The target is an excisionase family DNA binding protein from Neorhizobium alkalisoli.

Target sequence: MTLLSDEIIDGDLLMGAPAIAKFLGVTQRQVYRLTYEKIVPHFKLGGTVAARRSSLSAWMKQAEARAAA

Starting nanobody (VHH), numbered sequentially along the chain: QVQLQESGGGLVQAGGSLRLSCAASGRTSGIKWMGWFRQAPGKEREFVAAIHRSAGFTYDADSVKGRFAISRDNAKNTVYLQMNSLKPEDTAVYYCAAGSQFDSDTGTLSDVYWGQGTQVTVSS

The predicted pose of the binder on its target:
Amino acid sequence: MTLLSDEIIDGDLLMGAPAIAKFLGVTQRQVYRLTYEKIVPHFKLGGTVAARRSSLSAWMKQAEARAAA
Amino acid sequence: QVQLQESGGGLVQAGGSLRLSCAASGRTSGIKWMGWFRQAPGKEREFVAAIHRSAGFTYDADSVKGRFAISRDNAKNTVYLQMNSLKPEDTAVYYCAAGSQFDSDTGTLSDVYWGQGTQVTVSS
């Protein structure tokens, strides 16, 4: 099996509230509220809020599909 | 560039309802939010409601909370404002807006595009 160790896509990790805010189109304060209230997928790295771009995108696709139903 | 076309305004009695629509056309890349603002004569334009196009987050101004509801139909690139329990104080020109970022603390959009507005008049 040939697994390329660098197949991990750089940039999938949104490190810190500024990066998440830019991706979602919200402010940093809104990011902290959304994560504190557990509304959006996220995790912590050494006390820093983080999220995967792919996880947020999948979550948004699900939210959009539920609204259409 | 994006074009926004409002419809659904008019004259309604106090206590009544209206539904505003705003259809977006043209280039919508980078637009993450759509919403409604209003401007009464002699007053500054004020935030009414906003919705995140993909995530469905909604925010309402305190003055309309519980009475107005914003919603979206992404297949039609359209947002709606359901306005219930209307009061004479709701009389204004209602503007559709679209932007890249919404600040829920200040009720402001970034990189905003505006529609031409639709008049809502609530008679007592």

Every structure and outcome described here is a computational prediction, not a laboratory measurement.

## Ser54→His

Ser54, in the binder's CDR2, rests against Met60 on a target helix. With histidine in its place, computed binding goes up, and this variant becomes the template, the best design so far and the basis for further substitutions. His54 keeps the Met60 contact and also packs against and hydrogen-bonds to target Glu64, which the binder's framework residue Asn74 releases. The longer polar side chain probably helps by spanning both helix residues.

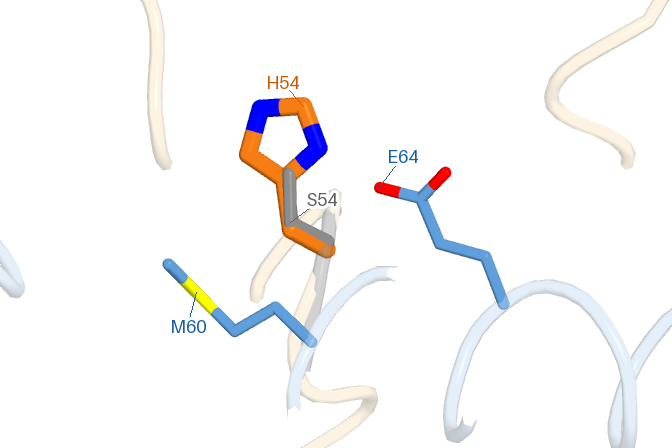
Ser54→His beside target Met60 and Glu64, with the old side chain in gray, the new one in orange and target residues in blue. Only one of the repeated predictions is pictured each time, with dashes for its possible hydrogen bonds; the text follows the consensus of the predictions, so the two can differ.

## Ser104→Thr

In the template, Ser104 of CDR3 only grazes target Gln30. Threonine reduces predicted binding and is not kept. The variant has no reliable modelled pose, so crowding by the added methyl group remains a conjecture.

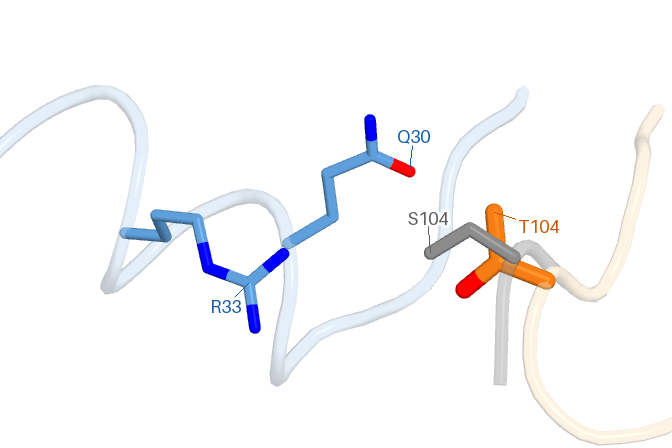
Ser104→Thr with target Gln30 and Arg33.

## Ala55→Tyr

Ala55 in CDR2 sets its methyl group against target Trp59. The tyrosine variant is expected to be a much weaker binder, and alanine stays. No dependable arrangement of the complex emerges, but a plausible explanation is that the space beside this helix cannot hold a phenol ring.

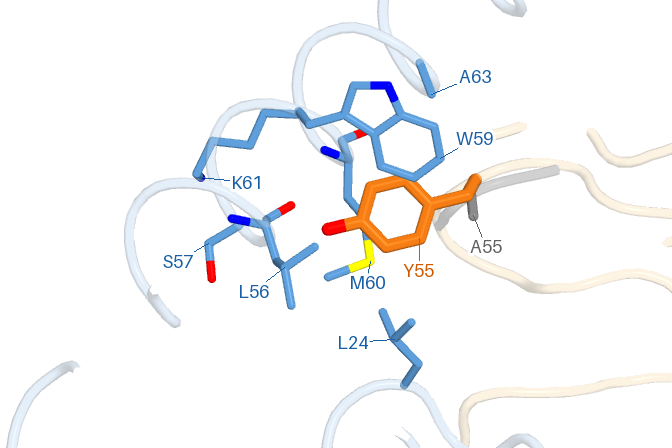
Ala55→Tyr laid onto the earlier design's pose, among target residues including Leu24, Trp59, Met60 and Ala63.

## Phe57→Trp

Phe57 of CDR2 lies on a hydrophobic patch formed by target Leu34 and Trp59. When it becomes tryptophan, computed binding goes down, so the template is retained. The indole keeps these partners and reaches target Val40, while binder Lys32 loses contact with target Leu24. Fitting the larger ring may shift the binder at a cost that the added packing does not repay.

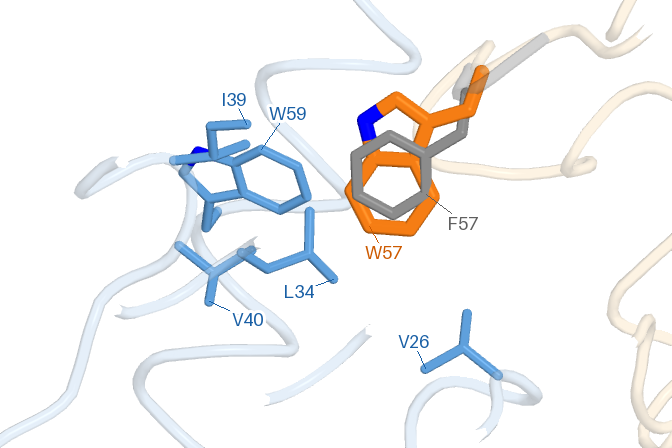
Phe57→Trp with target Val26, Leu34, Ile39, Val40 and Trp59.

## Ser100→Tyr

Ser100 in CDR3 makes only marginal contact with target Gly25. Predicted binding is essentially unchanged by tyrosine, which is not carried forward. Tyr100 is just as loosely associated with Gly25, suggesting that the ring finds no useful target surface.

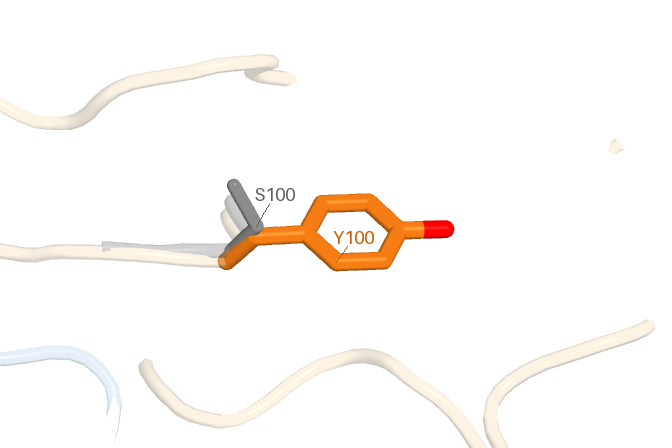
Ser100→Tyr, with no target residue near enough to be drawn.

## Ser100→Thr

The same serine, at the fringe of target Gly25, is next exchanged for threonine. Computed binding holds about level, and serine remains. The contact is still slight, so position 100 appears to contribute little through its side chain, whether small, branched or aromatic.

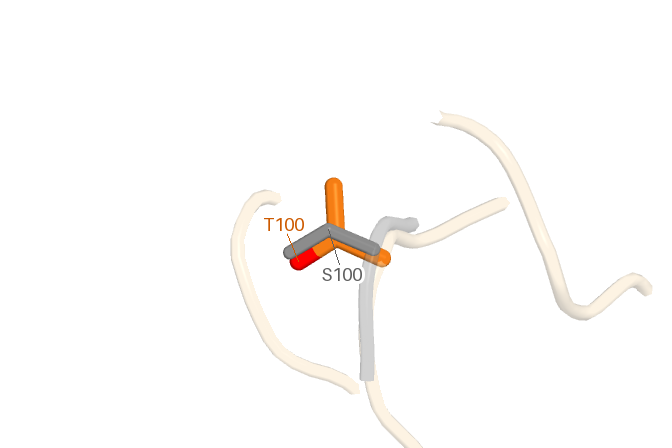
Ser100→Thr, with no target residue within drawing range.

## Asp105→Glu

Asp105 of CDR3 forms a salt bridge with Arg29 on a target helix. Lengthening it to glutamate gives what is expected to be a weaker binder, and the substitution is dropped. Glu105 preserves the bridge and even adds packing against Arg29, so the contacts do not explain the decline. One possibility is that the more flexible side chain costs more to hold in place.

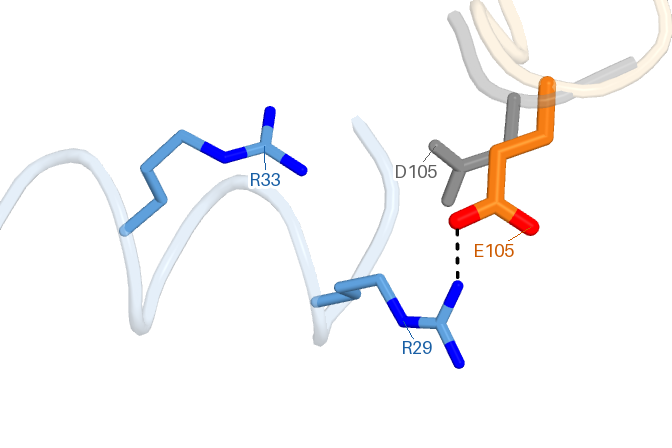
Asp105→Glu beside target Arg29 and Arg33.

## His54→Lys

The template's His54 touches target Met60 and Glu64 and hydrogen-bonds to the latter. Lysine leaves predicted binding about the same, so histidine is retained. Lys54 lies against Met60 and forms a salt bridge with Glu64, and binder Asn74 regains its hydrogen bond to that glutamate. Both side chains seem able to offer carbon surface to the methionine and a polar partner to the carboxylate.

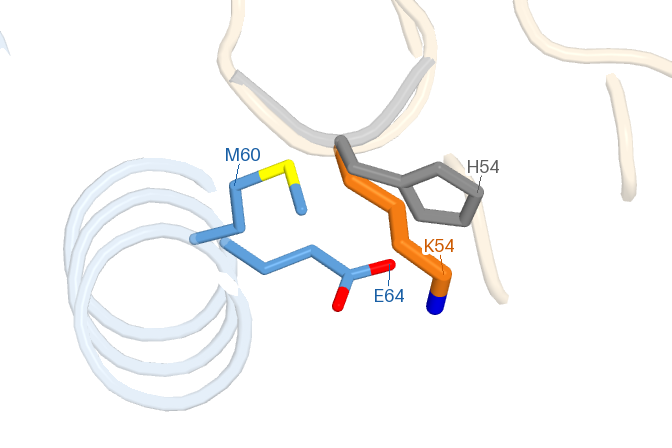
His54→Lys with target Met60 and Glu64.

## Phe102→Tyr

Phe102 in CDR3 engages target Gly25 through a hydrogen bond between their backbones. With tyrosine here, computed binding scarcely moves, and the template stands. The Gly25 bond persists, and the backbone of Tyr102 also bonds to target Gln30. Neither interaction uses the new hydroxyl, which may be why it makes little difference.

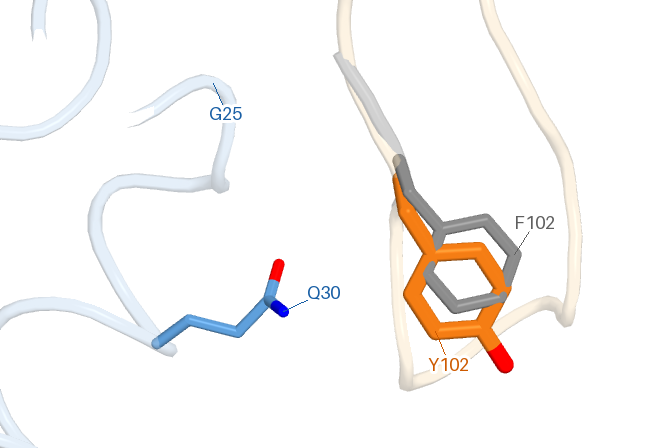
Phe102→Tyr near target Gly25 and Gln30.

## Phe102→Trp

Tryptophan is then tried in place of Phe102, the backbone partner of target Gly25. Predicted binding is reduced, and phenylalanine stays. The main-chain bond survives, leaving no evident cause among the contacts. The fused indole may simply suit this loop less well than the smaller ring of phenylalanine or tyrosine.

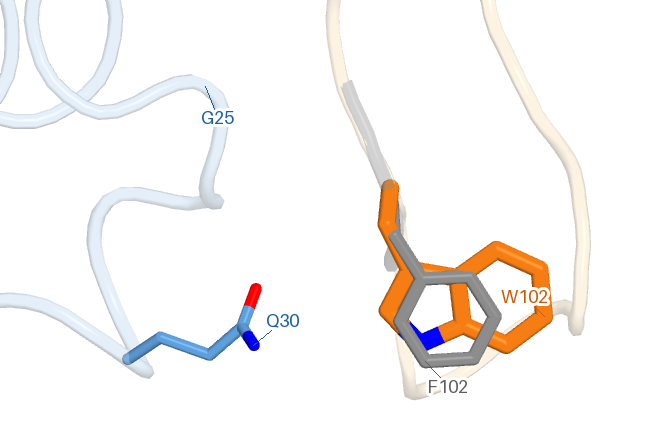
Phe102→Trp near target Gly25 and Gln30.

## Asp105→Trp

This variant replaces binder Asp105, which pairs with target Arg29, by tryptophan. Computed binding goes down sharply, and the variant is set aside. Its position on the target is too uncertain for contacts to be read. A neutral indole cannot form the salt bridge, however, and the missing charge is a likely cause, perhaps compounded by bulk.

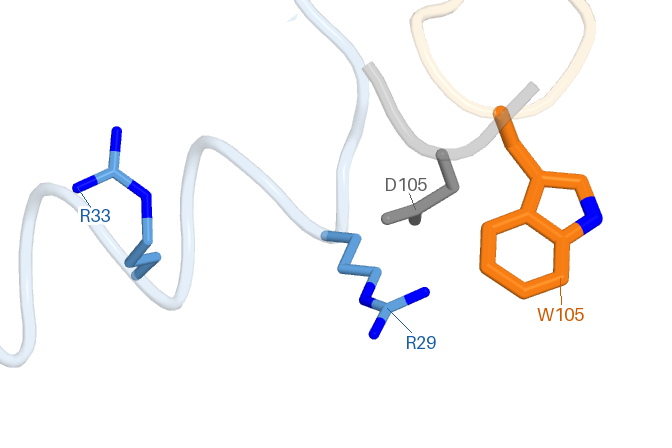
Asp105→Trp with target Arg29 and Arg33.

## Trp33→Phe

Trp33 in CDR1 donates a hydrogen bond to the backbone of target Gly25. The phenylalanine variant is expected to be a stronger binder and becomes the template, with His54 still in place. Phe33 gives up the bond and instead packs against Val26 in the target loop. Elsewhere in the binder, Phe57 also reaches Val26, the Ser104 backbone bonds to target Gln30, and Lys32 leaves target Leu24. The smaller ring plausibly lets the binder settle around the valine, outweighing the lost interactions.

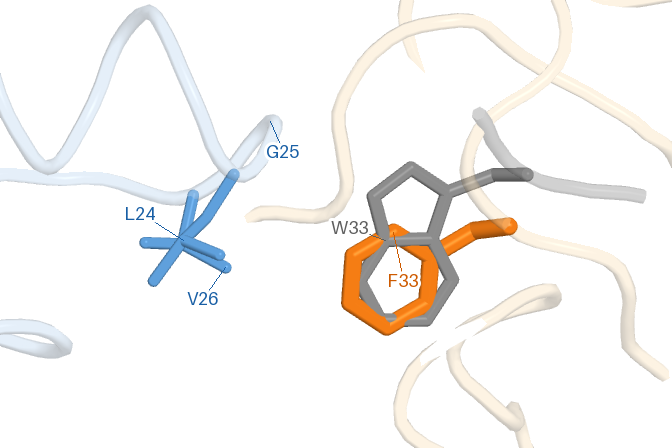
Trp33→Phe beside target Leu24, Gly25 and Val26.

## Gly30→Ser

Gly30 of the binder's CDR1 has no persistent contact with the target. Predicted binding is effectively unchanged with serine, which is not adopted. Ser30 likewise finds no lasting partner, although binder Lys32 now touches target Gly25. The position seems to lie outside the working interface.

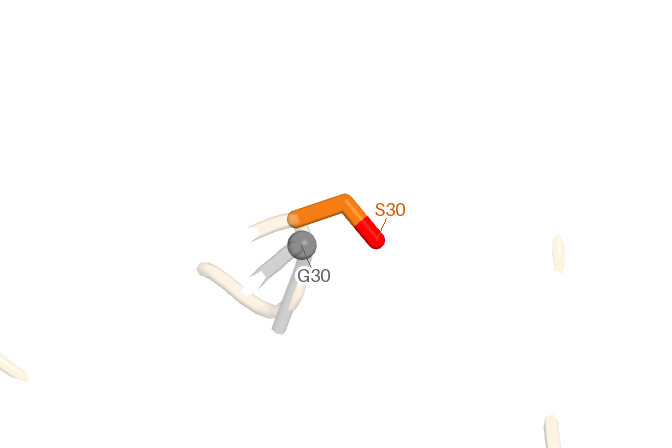
Gly30→Ser, with no target residue close enough to show.

## His54→Val

Valine is substituted for binder His54, which spans target Met60 and Glu64. The result is a large reduction in predicted binding, and histidine remains. The variant cannot be placed on the target with confidence. Short, branched and nonpolar, valine presumably lacks the reach and the polar group with which histidine and lysine engage Glu64.

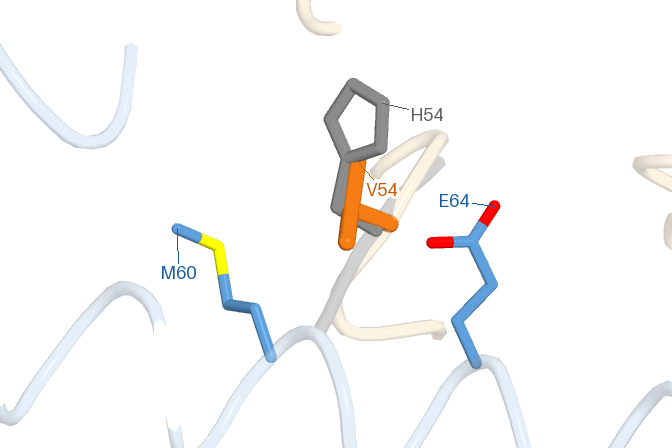
His54→Val with target Met60 and Glu64.

## Phe57→Thr

Binder Phe57 now contacts target Val26 as well as Leu34 and Trp59. On its replacement by threonine, computed binding goes down steeply, so the ring is kept. No trustworthy pose is obtained, but threonine is probably too small and polar to cover the patch. Together with the tryptophan variant, this suggests a site that prefers a hydrophobic group of about phenylalanine's size.

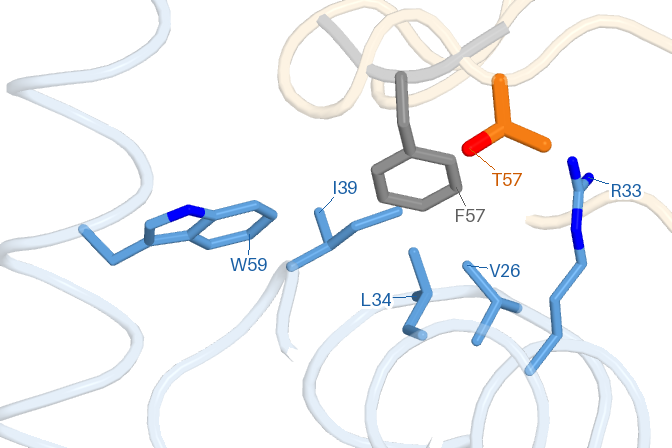
Phe57→Thr among target Val26, Arg33, Leu34, Ile39 and Trp59.

## Arg53→Asp

Arg53 in CDR2 only brushes target Glu64. Reversing its charge with aspartate yields what is expected to be a far weaker binder, and arginine stays. Asp53 has no stable target contact, and binder Phe57 loses target Val26. Binder Lys32 meanwhile gains packing against target Leu24 and Gly25 and a hydrogen bond to the backbone of target Phe23. Repulsion from Glu64 could account for the decline, since charges interact without close contact.

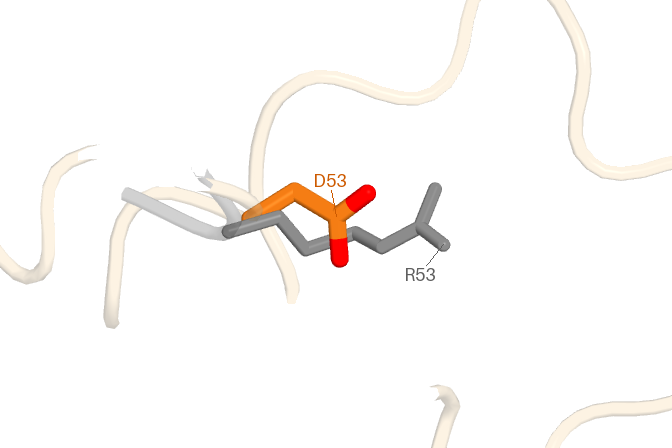
Arg53→Asp, with no target residue near enough to appear.

## Asp105→Ala

Alanine removes the carboxylate through which binder Asp105 pairs with target Arg29. Predicted binding is greatly reduced, and the template keeps aspartate. Ala105 hardly reaches Arg29, while binder Lys32 picks up a contact with target Gly25. Small and large neutral residues both fare worse than glutamate, which points to the charge as the main requirement.

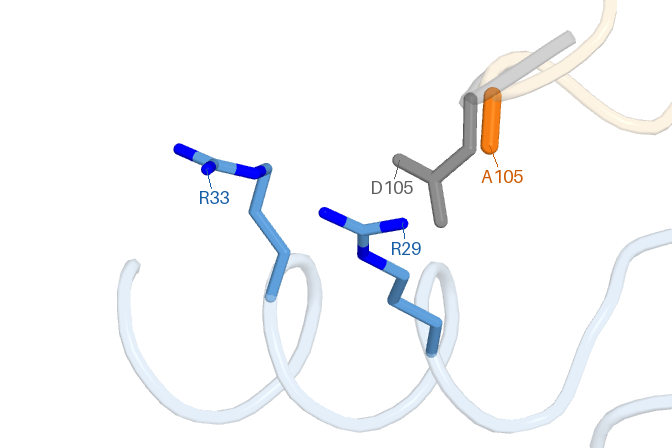
Asp105→Ala beside target Arg29 and Arg33.

## Gln101→Arg

Gln101 of CDR3 lies against target Gly25 and Val26 and hydrogen-bonds to the Val26 backbone. Arginine improves predicted binding and joins Phe33 and His54 in the template. Arg101 keeps the Gly25 contact and the hydrogen bond but no longer packs against Val26, so the contacts alone do not explain the gain. Its charged guanidinium group may be a better donor to the backbone carbonyl.

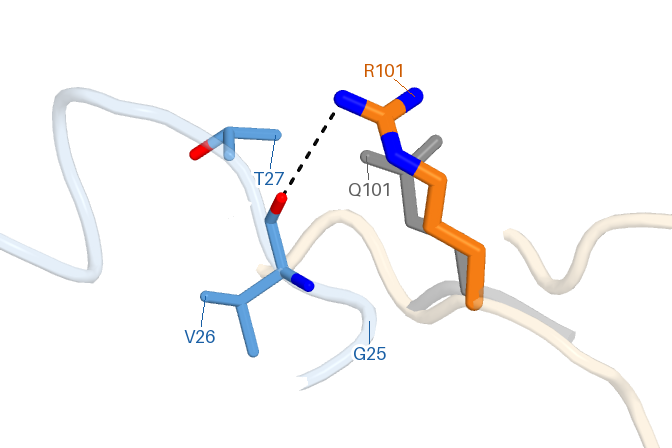
Gln101→Arg with target Gly25, Val26 and Thr27.

## Asp103→Glu

Asp103 in CDR3 rests on Thr27 of the target loop. With glutamate, computed binding goes down markedly, and the substitution is discarded. Glu103 still touches Thr27, but binder Phe57 trades target Val26 for Val40, and the backbone of binder Ser104 loses its bond to target Gln30. Since the charge is conserved, the added length probably disturbs how the binder is seated.

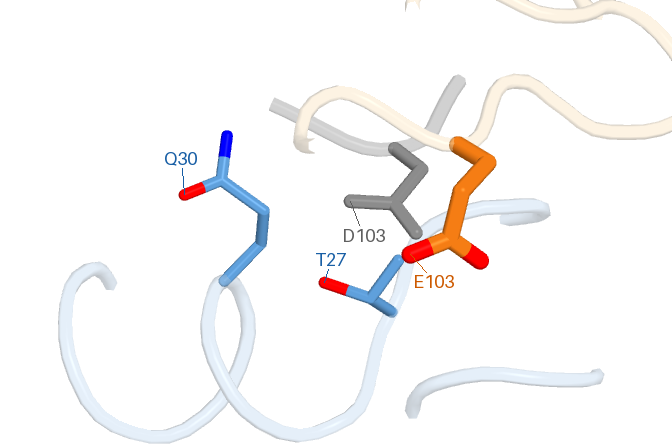
Asp103→Glu near target Thr27 and Gln30.

## The resulting design and what the target favors

The best design overall is Trp33→Phe + Ser54→His + Gln101→Arg. It is expected to be a much stronger binder than the starting nanobody, and its interface is predicted with moderate confidence.

Final sequence: QVQLQESGGGLVQAGGSLRLSCAASGRTSGIKFMGWFRQAPGKEREFVAAIHRHAGFTYDADSVKGRFAISRDNAKNTVYLQMNSLKPEDTAVYYCAAGSRFDSDTGTLSDVYWGQGTQVTVSS

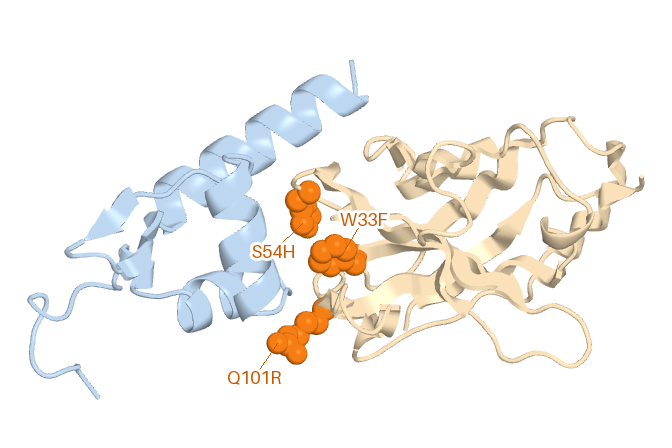
The whole final complex, with the target in pale blue, the binder in pale orange and the side chains that differ from the start as orange spheres.

The predictions favor a binder that hydrogen-bonds to the target backbone from Lys22 to Val26, where a helix gives way to a loop. In the final model, binder Lys32 bonds to target Lys22 and Phe23, binder His52 to Leu24, the binder's Phe102 backbone to Gly25, and binder Arg101 to Val26. Arginine is preferred to glutamine at position 101. Beside these polar contacts, the target's nonpolar surface favors side chains of measured size: phenylalanine at binder position 33 against Val26, phenylalanine at 57 across Val26, Leu34 and Trp59, and a small residue such as alanine at 55 against Trp59 and Met60.

The target's charged residues call for complementary partners. Binder position 54 does best with a polar side chain long enough to touch Met60 and bond to Glu64, as histidine and lysine do, and neighboring position 53 favors arginine over aspartate. Target Arg29 favors an acid at binder position 105, preferably aspartate. Nearby, binder Asp103 rests on target Thr27, while binder Ser104 and Tyr59 engage target Gln30.

The largest predicted losses come from neutralizing binder position 105, making 53 acidic, placing valine at 54, tyrosine at 55 or threonine at 57, and lengthening Asp103. Tryptophan is less favorable than phenylalanine at 33, 57 and 102, and even the extra methyl of threonine at 104 carries a cost, whereas the substitutions tried at 30 and 100 matter little. Overall, the predictions favor matched charge and a close fit in size over added bulk.